# A minibinder against a Streptomyces GNAT acetyltransferase

The target is an acetyltransferase (GNAT) family protein from Streptomyces sp. PsTaAH-137.

Target sequence: MNCGPNAIRTDTVGTTGLLAVERKESRDVIGYCGLIDTGRGATGEPEIAFELLKRSQRRGYATEASLAVLEWARSSGYERLWATVWDWNTASRRVLAKIGFTETDRKEVDPVRGTTLFVTLRL

Starting binder: QEPIEFTGKLTPESFPEMFKKLYKELEENKDDKKEARRIRRSIRTLKLMEKSYKNLKNPIQAGWLEDVDDDDQ

Predicted structure:
Amino acid sequence: MNCGPNAIRTDTVGTTGLLAVERKESRDVIGYCGLIDTGRGATGEPEIAFELLKRSQRRGYATEASLAVLEWARSSGYERLWATVWDWNTASRRVLAKIGFTETDRKEVDPVRGTTLFVTLRL
Amino acid sequence: QEPIEFTGKLTPESFPEMFKKLYKELEENKDDKKEARRIRRSIRTLKLMEKSYKNLKNPIQAGWLEDVDDDDQ
């Protein structure tokens, strides 16, 4: 194994489902990331989801964790992933766009909480 | 920025085990105030993760865990 000191390895994903994310040197849990099947998409087209501590944002962790999950999904034969995100959550939207997701016409409006955007990525 | 890793799959069964490990670690480090504070912060984060996980029927979206406040000083 020869990844760089800051790289997360795709072989540590190993499965669908949400995975706890820890910082190695600080030895603290900062959230989770992974693939889930919410039933909102076609069979075999899971959603990527992440929730990390707000104080960990702008550090690249969400991007790094998500890219590792994407690489695992690609190597495992998945052809398409989805994600959902609140329209007002600009930081998370930026992460999703950065890793290659694009907006679709599907939206779900909640008059209290906002609009859920559905974004997708062909692998 | 420091390296990250995936340390376990979240399931209803894994949360009790993760808490047990953290509480054991806290007991082993109760005399080290810095370590105890770090571990208590991890326990609070895990509680937030479990709460979010239990609400999976509401769509989990790309987002941020909120409000890990009272031990952050």

All structures and binding effects described here are model predictions, not experimental findings.

## The binder's N-terminal strand and second helix

In round 1, grafting Lys9→Arg + Glu35→Asp + Gly63→Lys onto the starting binder leaves its predicted grip about unchanged. Arg9, in the loop after the strand, keeps lysine's contacts with target Thr16 and Leu19. The shorter Asp35, in the second helix, loses a salt bridge to target Arg27, and Lys63, in the C-terminal loop, loses a backbone hydrogen bond to target Phe50. Neither interaction appears essential here, and the starting binder remains the running best.

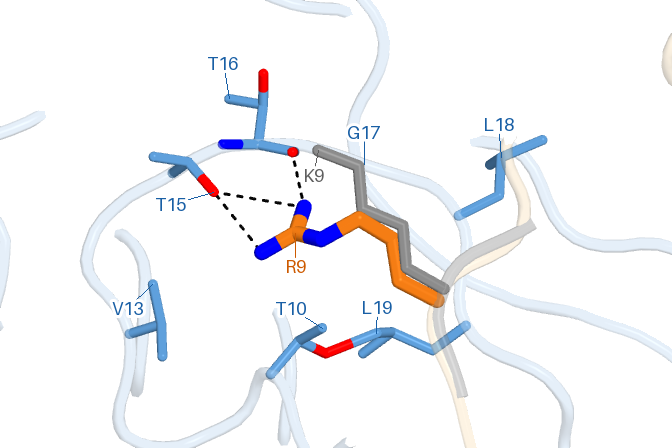
Lys9→Arg near target Thr16 and Leu19, with the old side chain in gray, the new one in orange and target residues in blue. Only one of the repeated predictions is pictured each time, with dashes for its possible hydrogen bonds; the text follows the consensus of the predictions, so the two can differ.

Round 2 tries Lys9→Arg + Glu35→Val + Met49→Leu, a probable impairment in modelled binding. Binder Met49, in the second helix, lies across target Ala20, Val29, Gly31 and Tyr32, whereas branched leucine reaches only Gly31 and Tyr32. Binder positions 35 and 38 also let go of target Arg27. Since round 1 tolerates both Arg9 and the broken salt bridge, Leu49 is a plausible cause, though it is not tested alone.

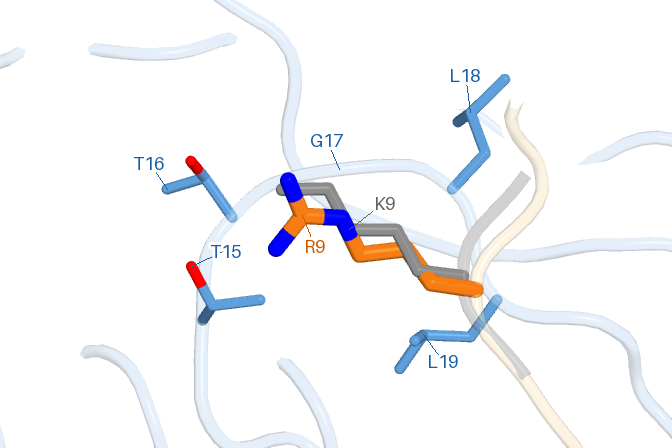
Lys9→Arg beside target Thr15, Thr16 and Leu19.

The round 3 variant, Glu2→Gly + Phe6→Ala + Met18→His, has far lower predicted affinity than the running best. On the binder's strand, Phe6 fills a hydrophobic patch that includes target Leu19, Val21, Ala65 and Ala68; alanine keeps only the packing against Leu19. Near the N-terminus, Gly2 gives up glutamate's hydrogen bonds to target Glu25 and Ser26. Either loss could matter, while binder Met18, in the first helix, has little contact to lose.

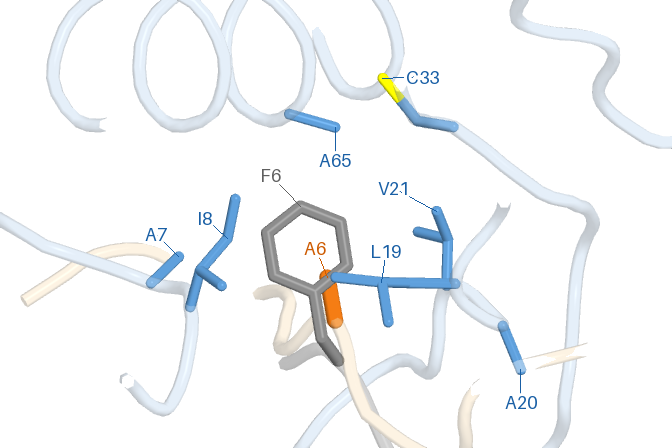
Phe6→Ala among target Ile8, Leu19, Val21 and Ala65.

With Lys9→Glu engineered in for round 4, the binder is predicted to be a tighter partner. Glu9 stays against target Leu19, drops the hydrogen bond to target Thr16 and touches target Met1. Elsewhere, binder Ile4 and Asn58 gain hydrogen bonds to target Glu64 and Arg113, respectively. The charge reversal creates no salt bridge, so the contacts do not clearly explain the gain. Glu9 is carried forward.

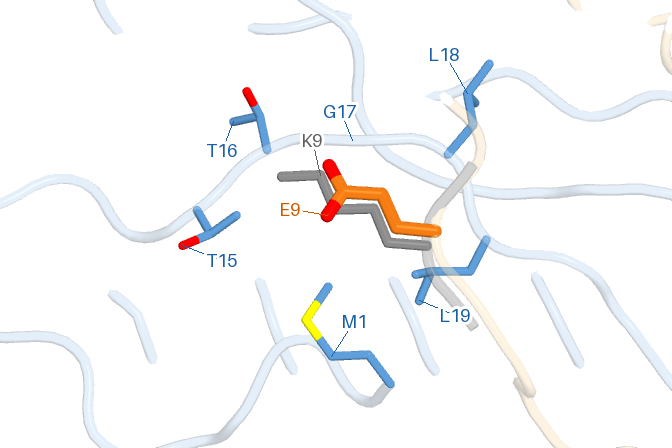
Lys9→Glu with target Met1, Thr16 and Leu19.

## The C-terminal loop and its neighbors

In round 5, Thr45→Val + Ile60→Pro + Trp64→Glu is computed to be about equivalent to the running best. Val45, in the second helix, keeps the contacts of the similarly shaped threonine. In the loop, Pro60 meets target Thr84, Val85, Trp86 and Thr116, whereas isoleucine lies against target Leu18 and Ile36. Glu64 retains only target Lys54 and Gln57 from tryptophan's broad footprint. Gains and losses may cancel, and the set is not adopted.

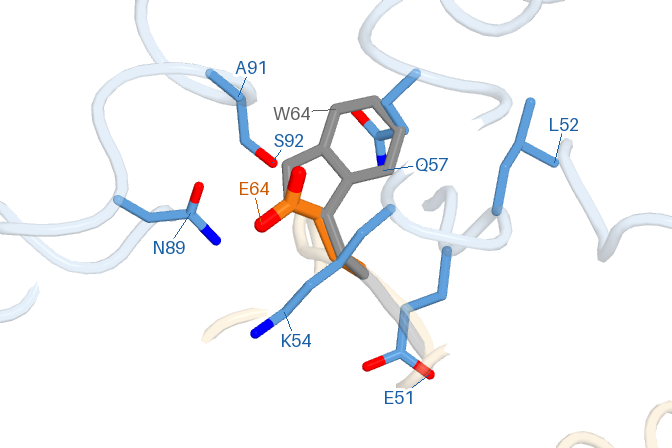
Trp64→Glu near target Leu52, Lys54, Gln57 and Ser92.

Grafting Ser42→Asn + Pro59→His + Ile60→Pro onto the running best in round 6 improves its predicted grip. From the second helix, Asn42 keeps serine's hydrogen bond to the backbone of target Val29, and its longer amide also reaches the backbone of target Arg27. Pro60 again settles against the patch around target Trp86, where its rigid ring may steady the loop, while His59 only grazes the target. The credit cannot be divided, and all three are carried forward.

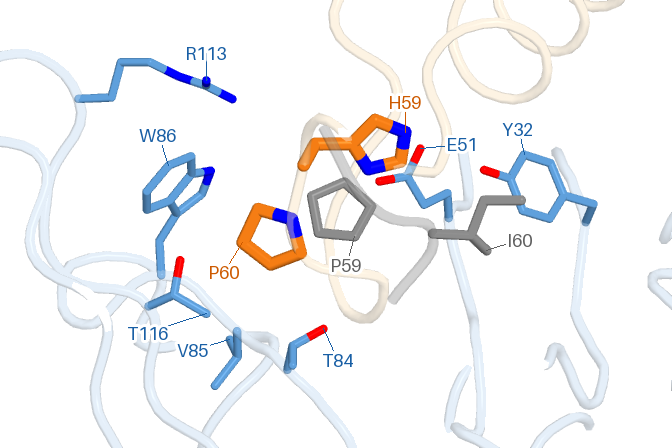
Ile60→Pro + Pro59→His near target Thr84, Val85, Trp86 and Thr116, with the old binder laid onto the new pose.

Round 7 brings Lys57→Met, a probable wash for predicted binding. In the loop, methionine rests against target Thr38, which lysine only brushes. Meanwhile binder Glu35 loses its salt bridge to target Arg27, and binder Ser52 its hydrogen bond to target Glu51. The extra packing brings no evident net benefit, so Lys57 stays.

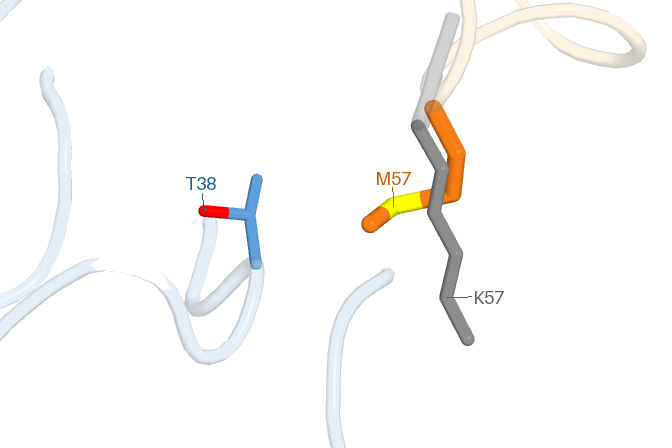
Lys57→Met beside target Thr38.

## Contacts along the target's sheet and its edges

For round 8, Leu10→Ala + Glu35→Gln + Arg41→Met + His59→Ser, computed affinity is far below that of the running best. Ala10, just past the binder's strand, keeps its backbone hydrogen bond to target Leu18 but no longer reaches target Tyr32. Neutral Gln35 and Met41 in the second helix forfeit salt bridges to target Arg27 and Asp28, and Ser59 remains peripheral. Lost hydrophobic cover and lost charge pairing may both contribute.

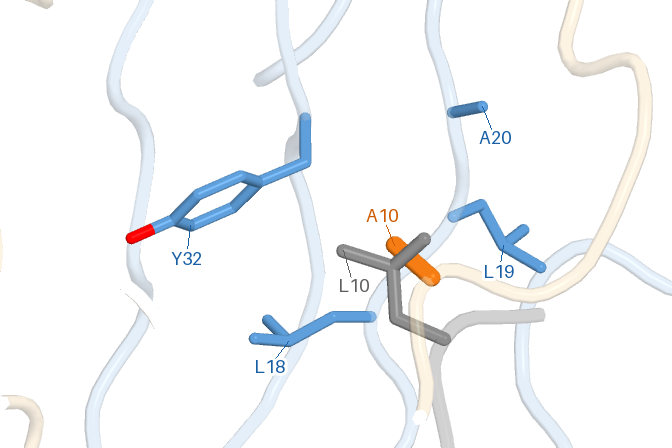
Leu10→Ala with target Leu18, Ala20 and Tyr32.

If Glu5→Ser + Thr7→Ser + Gly8→Asp + Leu65→Glu is built in, as in round 9, the binder is expected to be a looser partner. The substituted strand positions keep their backbone pairing with target Ala20 and Glu22. Binder Leu65, however, lies along target Glu51, Leu52 and Leu53, and glutamate makes no lasting contact there. Neighboring binder Glu66 and Asp67 also lose salt bridges to target Lys54 and Arg55. Replacing a hydrophobic anchor with a charge probably loosens this stretch.

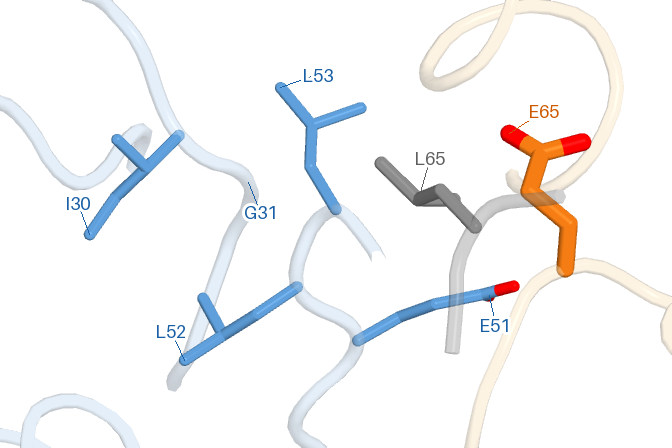
Leu65→Glu near target Glu51, Leu52 and Leu53.

Against the running best, round 10's Glu17→Ile + Thr45→Val + Leu56→Ile + Trp64→Glu is predicted to bind more strongly. Val45 puts a methyl in place of a hydroxyl among target Val29, Ile30 and Leu53, which should suit that nonpolar site. Ile56, in the loop, keeps target Ile36 but leaves target Leu18; Glu64 lies against target Lys54 and Gln57; and Ile17, in the first helix, makes no stable contact. Val45 and Glu64 also appear in the neutral round 5, so any benefit from them may depend on context. All four are carried forward.

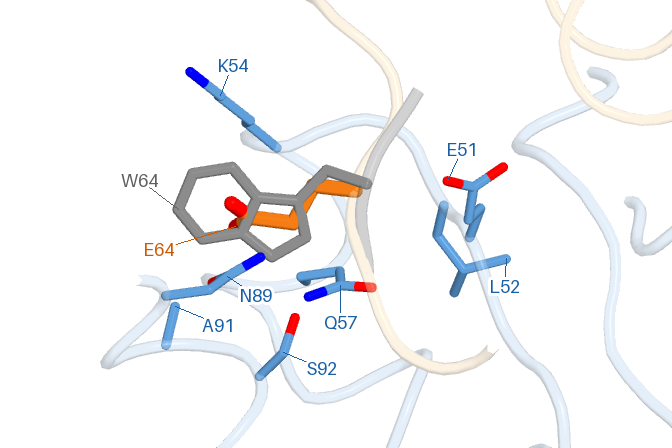
Trp64→Glu with target Lys54, Gln57, Asn89 and Ser92.

## The N-terminal segment and the loop beside target Phe50

In round 11, grafting Glu2→Leu + Asn42→Tyr + Gly63→Ala onto the running best greatly loosens its modelled grip. Binder Glu2 forms a salt bridge with target Arg23 and hydrogen bonds along target Lys24, Glu25 and Ser26, a polar network that leucine cannot reproduce. Tyr42 loses asparagine's hydrogen bonds to the target backbone, while Ala63 stays paired with target Phe50. Positions 2 and 42 are therefore the likelier causes.

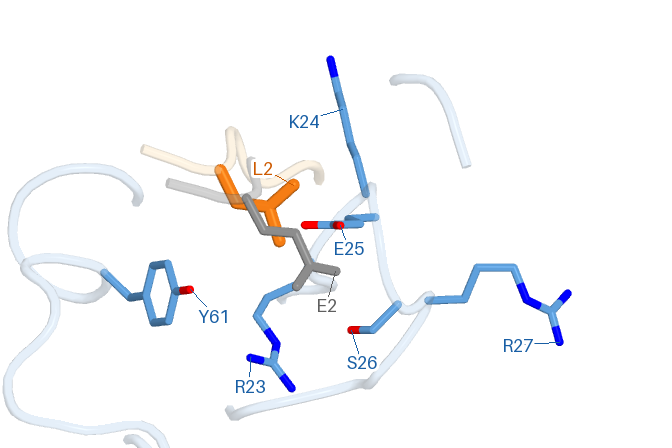
Glu2→Leu beside target Arg23, Lys24, Glu25 and Ser26.

Round 12, Phe6→Met + Ser52→His + Asp67→Glu, is a probable impairment by prediction. Met6 stays in the hydrophobic patch but trades target Ala68 and Val69 for Ile8 and Cys33; a flexible chain may fill it less well than a flat ring. His52, in the second helix, loses serine's hydrogen bond to target Tyr32. Glu67 keeps the salt bridge to target Arg55 but lacks aspartate's hydrogen bonds to the backbone there. Any of these could contribute.

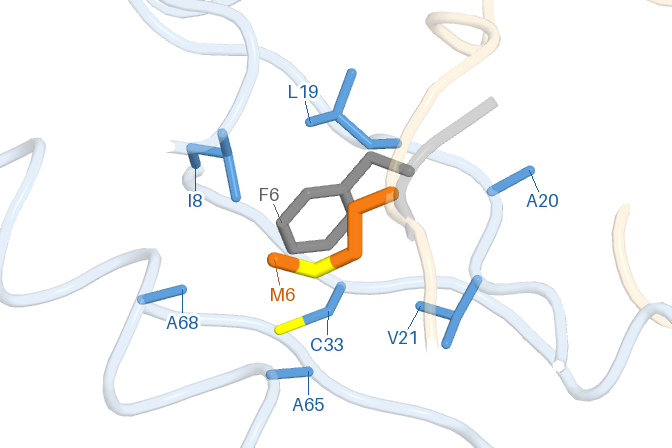
Phe6→Met among target Ile8, Leu19, Val21, Cys33 and Ala68.

The round 13 variant, Glu2→Asp + Glu9→Ser + Leu10→His, has much lower predicted affinity than the running best. Asp2 preserves the salt bridge to target Arg23 but loses the hydrogen bonds to the adjoining target loop, suggesting that reach matters as well as charge. His10 keeps its backbone pairing but not leucine's packing against target Leu18, Ala20 and Tyr32. Ser9 only skims target Leu19.

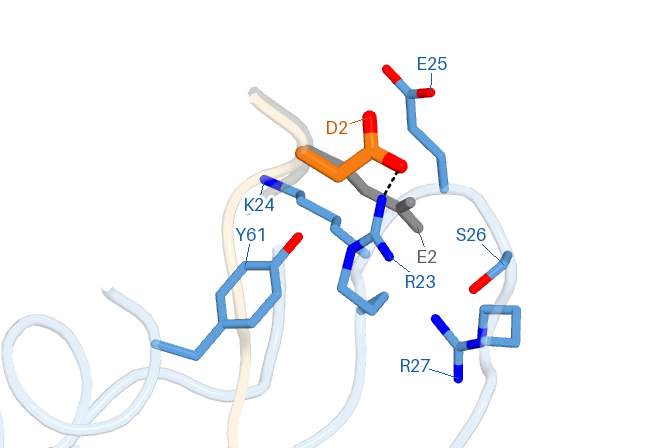
Glu2→Asp with target Arg23, Glu25 and Ser26.

With Ala62→Tyr alone engineered in for round 14, the binder is predicted to be a far looser partner. Ala62 nestles against target Phe50, Val85 and Leu96 while its backbone pairs with target Thr84. Tyrosine loses all of this and merely grazes target Asn89. The pocket probably has room for a methyl group but not for a large aromatic ring.

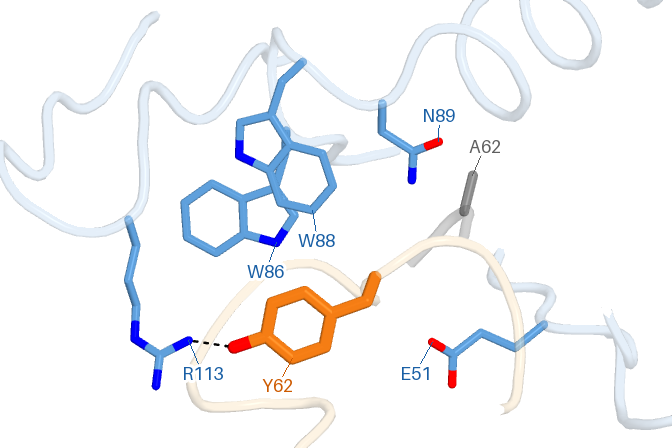
Ala62→Tyr near target Trp86, Trp88 and Asn89, with the old binder laid onto the new pose.

In round 15, Glu2→Lys + Leu10→Met + Pro60→Leu is computed to be far weaker than the running best. Met10 and Leu60 keep much of their predecessors' packing. Lys2, now sharing the charge of target Arg23, loses that salt bridge and the hydrogen bonds to target Glu25 and Ser26, and lies against target Glu64 instead. This points to position 2 without isolating it.

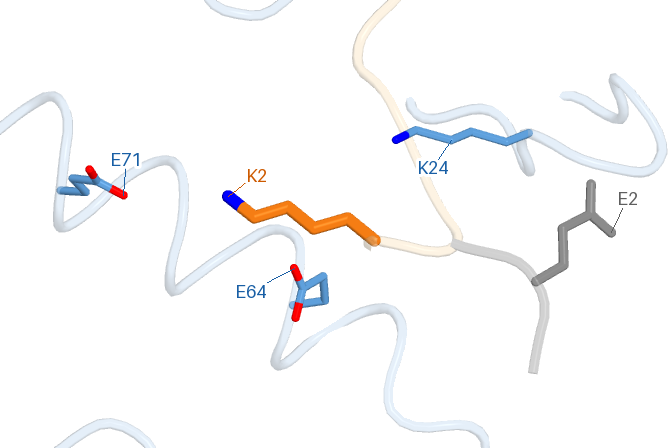
Glu2→Lys near target Lys24, Glu64 and Glu71, with the old binder laid onto the new pose.

## The rim near target Tyr61 and Arg27

In round 16, grafting Gln1→Leu onto the running best leaves its predicted grip about the same. The binder's first residue exchanges a hydrogen bond to the backbone of target Arg59 for packing against that residue, and stays on target Tyr61. Polar and nonpolar contacts seem to serve similarly here, and Gln1 is retained.

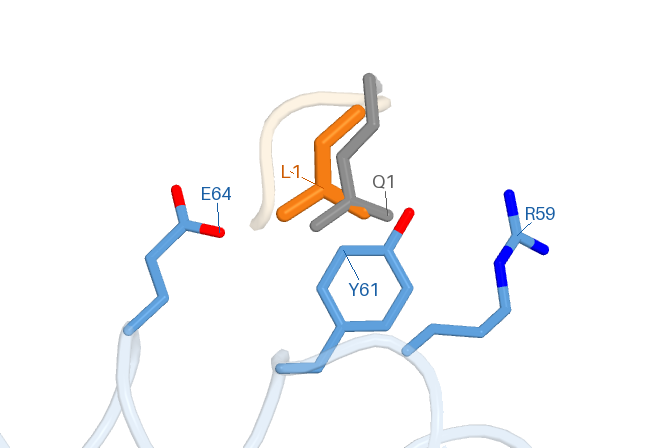
Gln1→Leu beside target Arg59, Tyr61 and Glu64.

Round 17 tries Arg38→Gly, a probable wash in modelled binding. Removing this side chain from the second helix removes its hydrogen bond to the backbone of target Arg27. That bond appears dispensable, perhaps because binder Asn42 also holds the same target residue. The running best is unchanged.

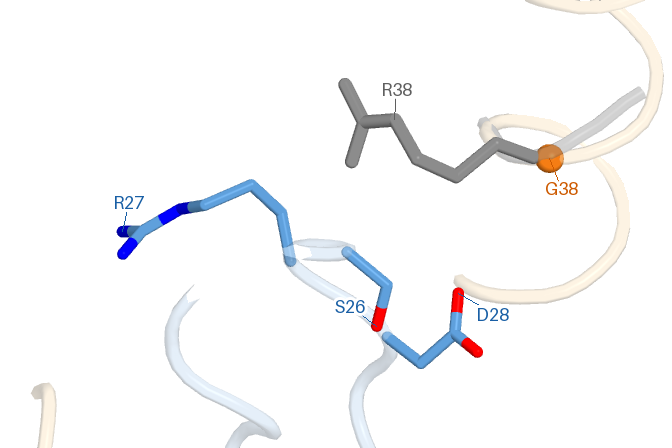
Arg38→Gly near target Ser26, Arg27 and Asp28.

## The whole interface

The best design overall comes from round 10 and is predicted to bind far better than the start. It carries Lys9→Glu + Glu17→Ile + Ser42→Asn + Thr45→Val + Leu56→Ile + Pro59→His + Ile60→Pro + Trp64→Glu.

Final binder: QEPIEFTGELTPESFPIMFKKLYKELEENKDDKKEARRIRRNIRVLKLMEKSYKNIKNHPQAGELEDVDDDDQ

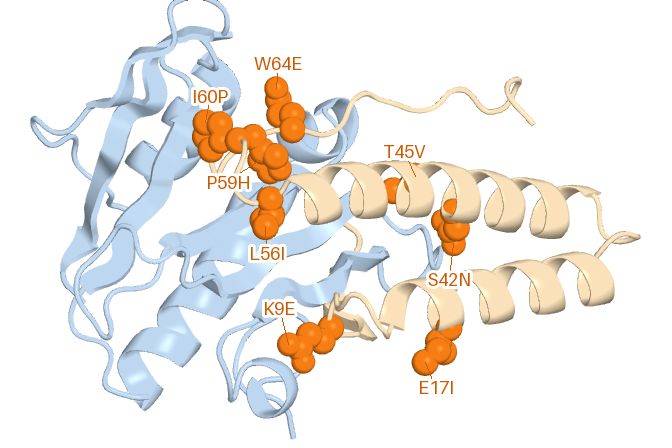
The final complex, with the target in pale blue, the binder in pale orange and side chains that differ from the start as orange spheres.

The predictions favor a binder strand that pairs with the target backbone from Leu18 to Lys24. Along that segment they favor glutamate at binder position 2 for the loop following target Arg23, phenylalanine at 6 for the hydrophobic patch, and leucine at 10 against target Tyr32. Every variant replacing one of these fares worse, though always alongside other substitutions. Glutamate at 9 is the only improvement shown in isolation.

In the binder's second helix, the favored combination has an amide at 42 to bond with the target backbone, nonpolar Val45 and Met49 around target Val29, and a small hydroxyl at 52. In the C-terminal loop, it has proline at 60 against target Trp86, small Ala62, hydrophobic Leu65, and acidic Glu66 and Asp67 facing target Lys54 and Arg55. Binder positions 1, 38 and 57 tolerate the replacements tried.

The clearest thing to avoid is a bulky ring at binder position 62. The combined substitutions also argue against shortening, neutralizing or reversing the charge of Glu2, trimming the hydrophobic side chains at 6 and 10, and putting an acid in place of Leu65.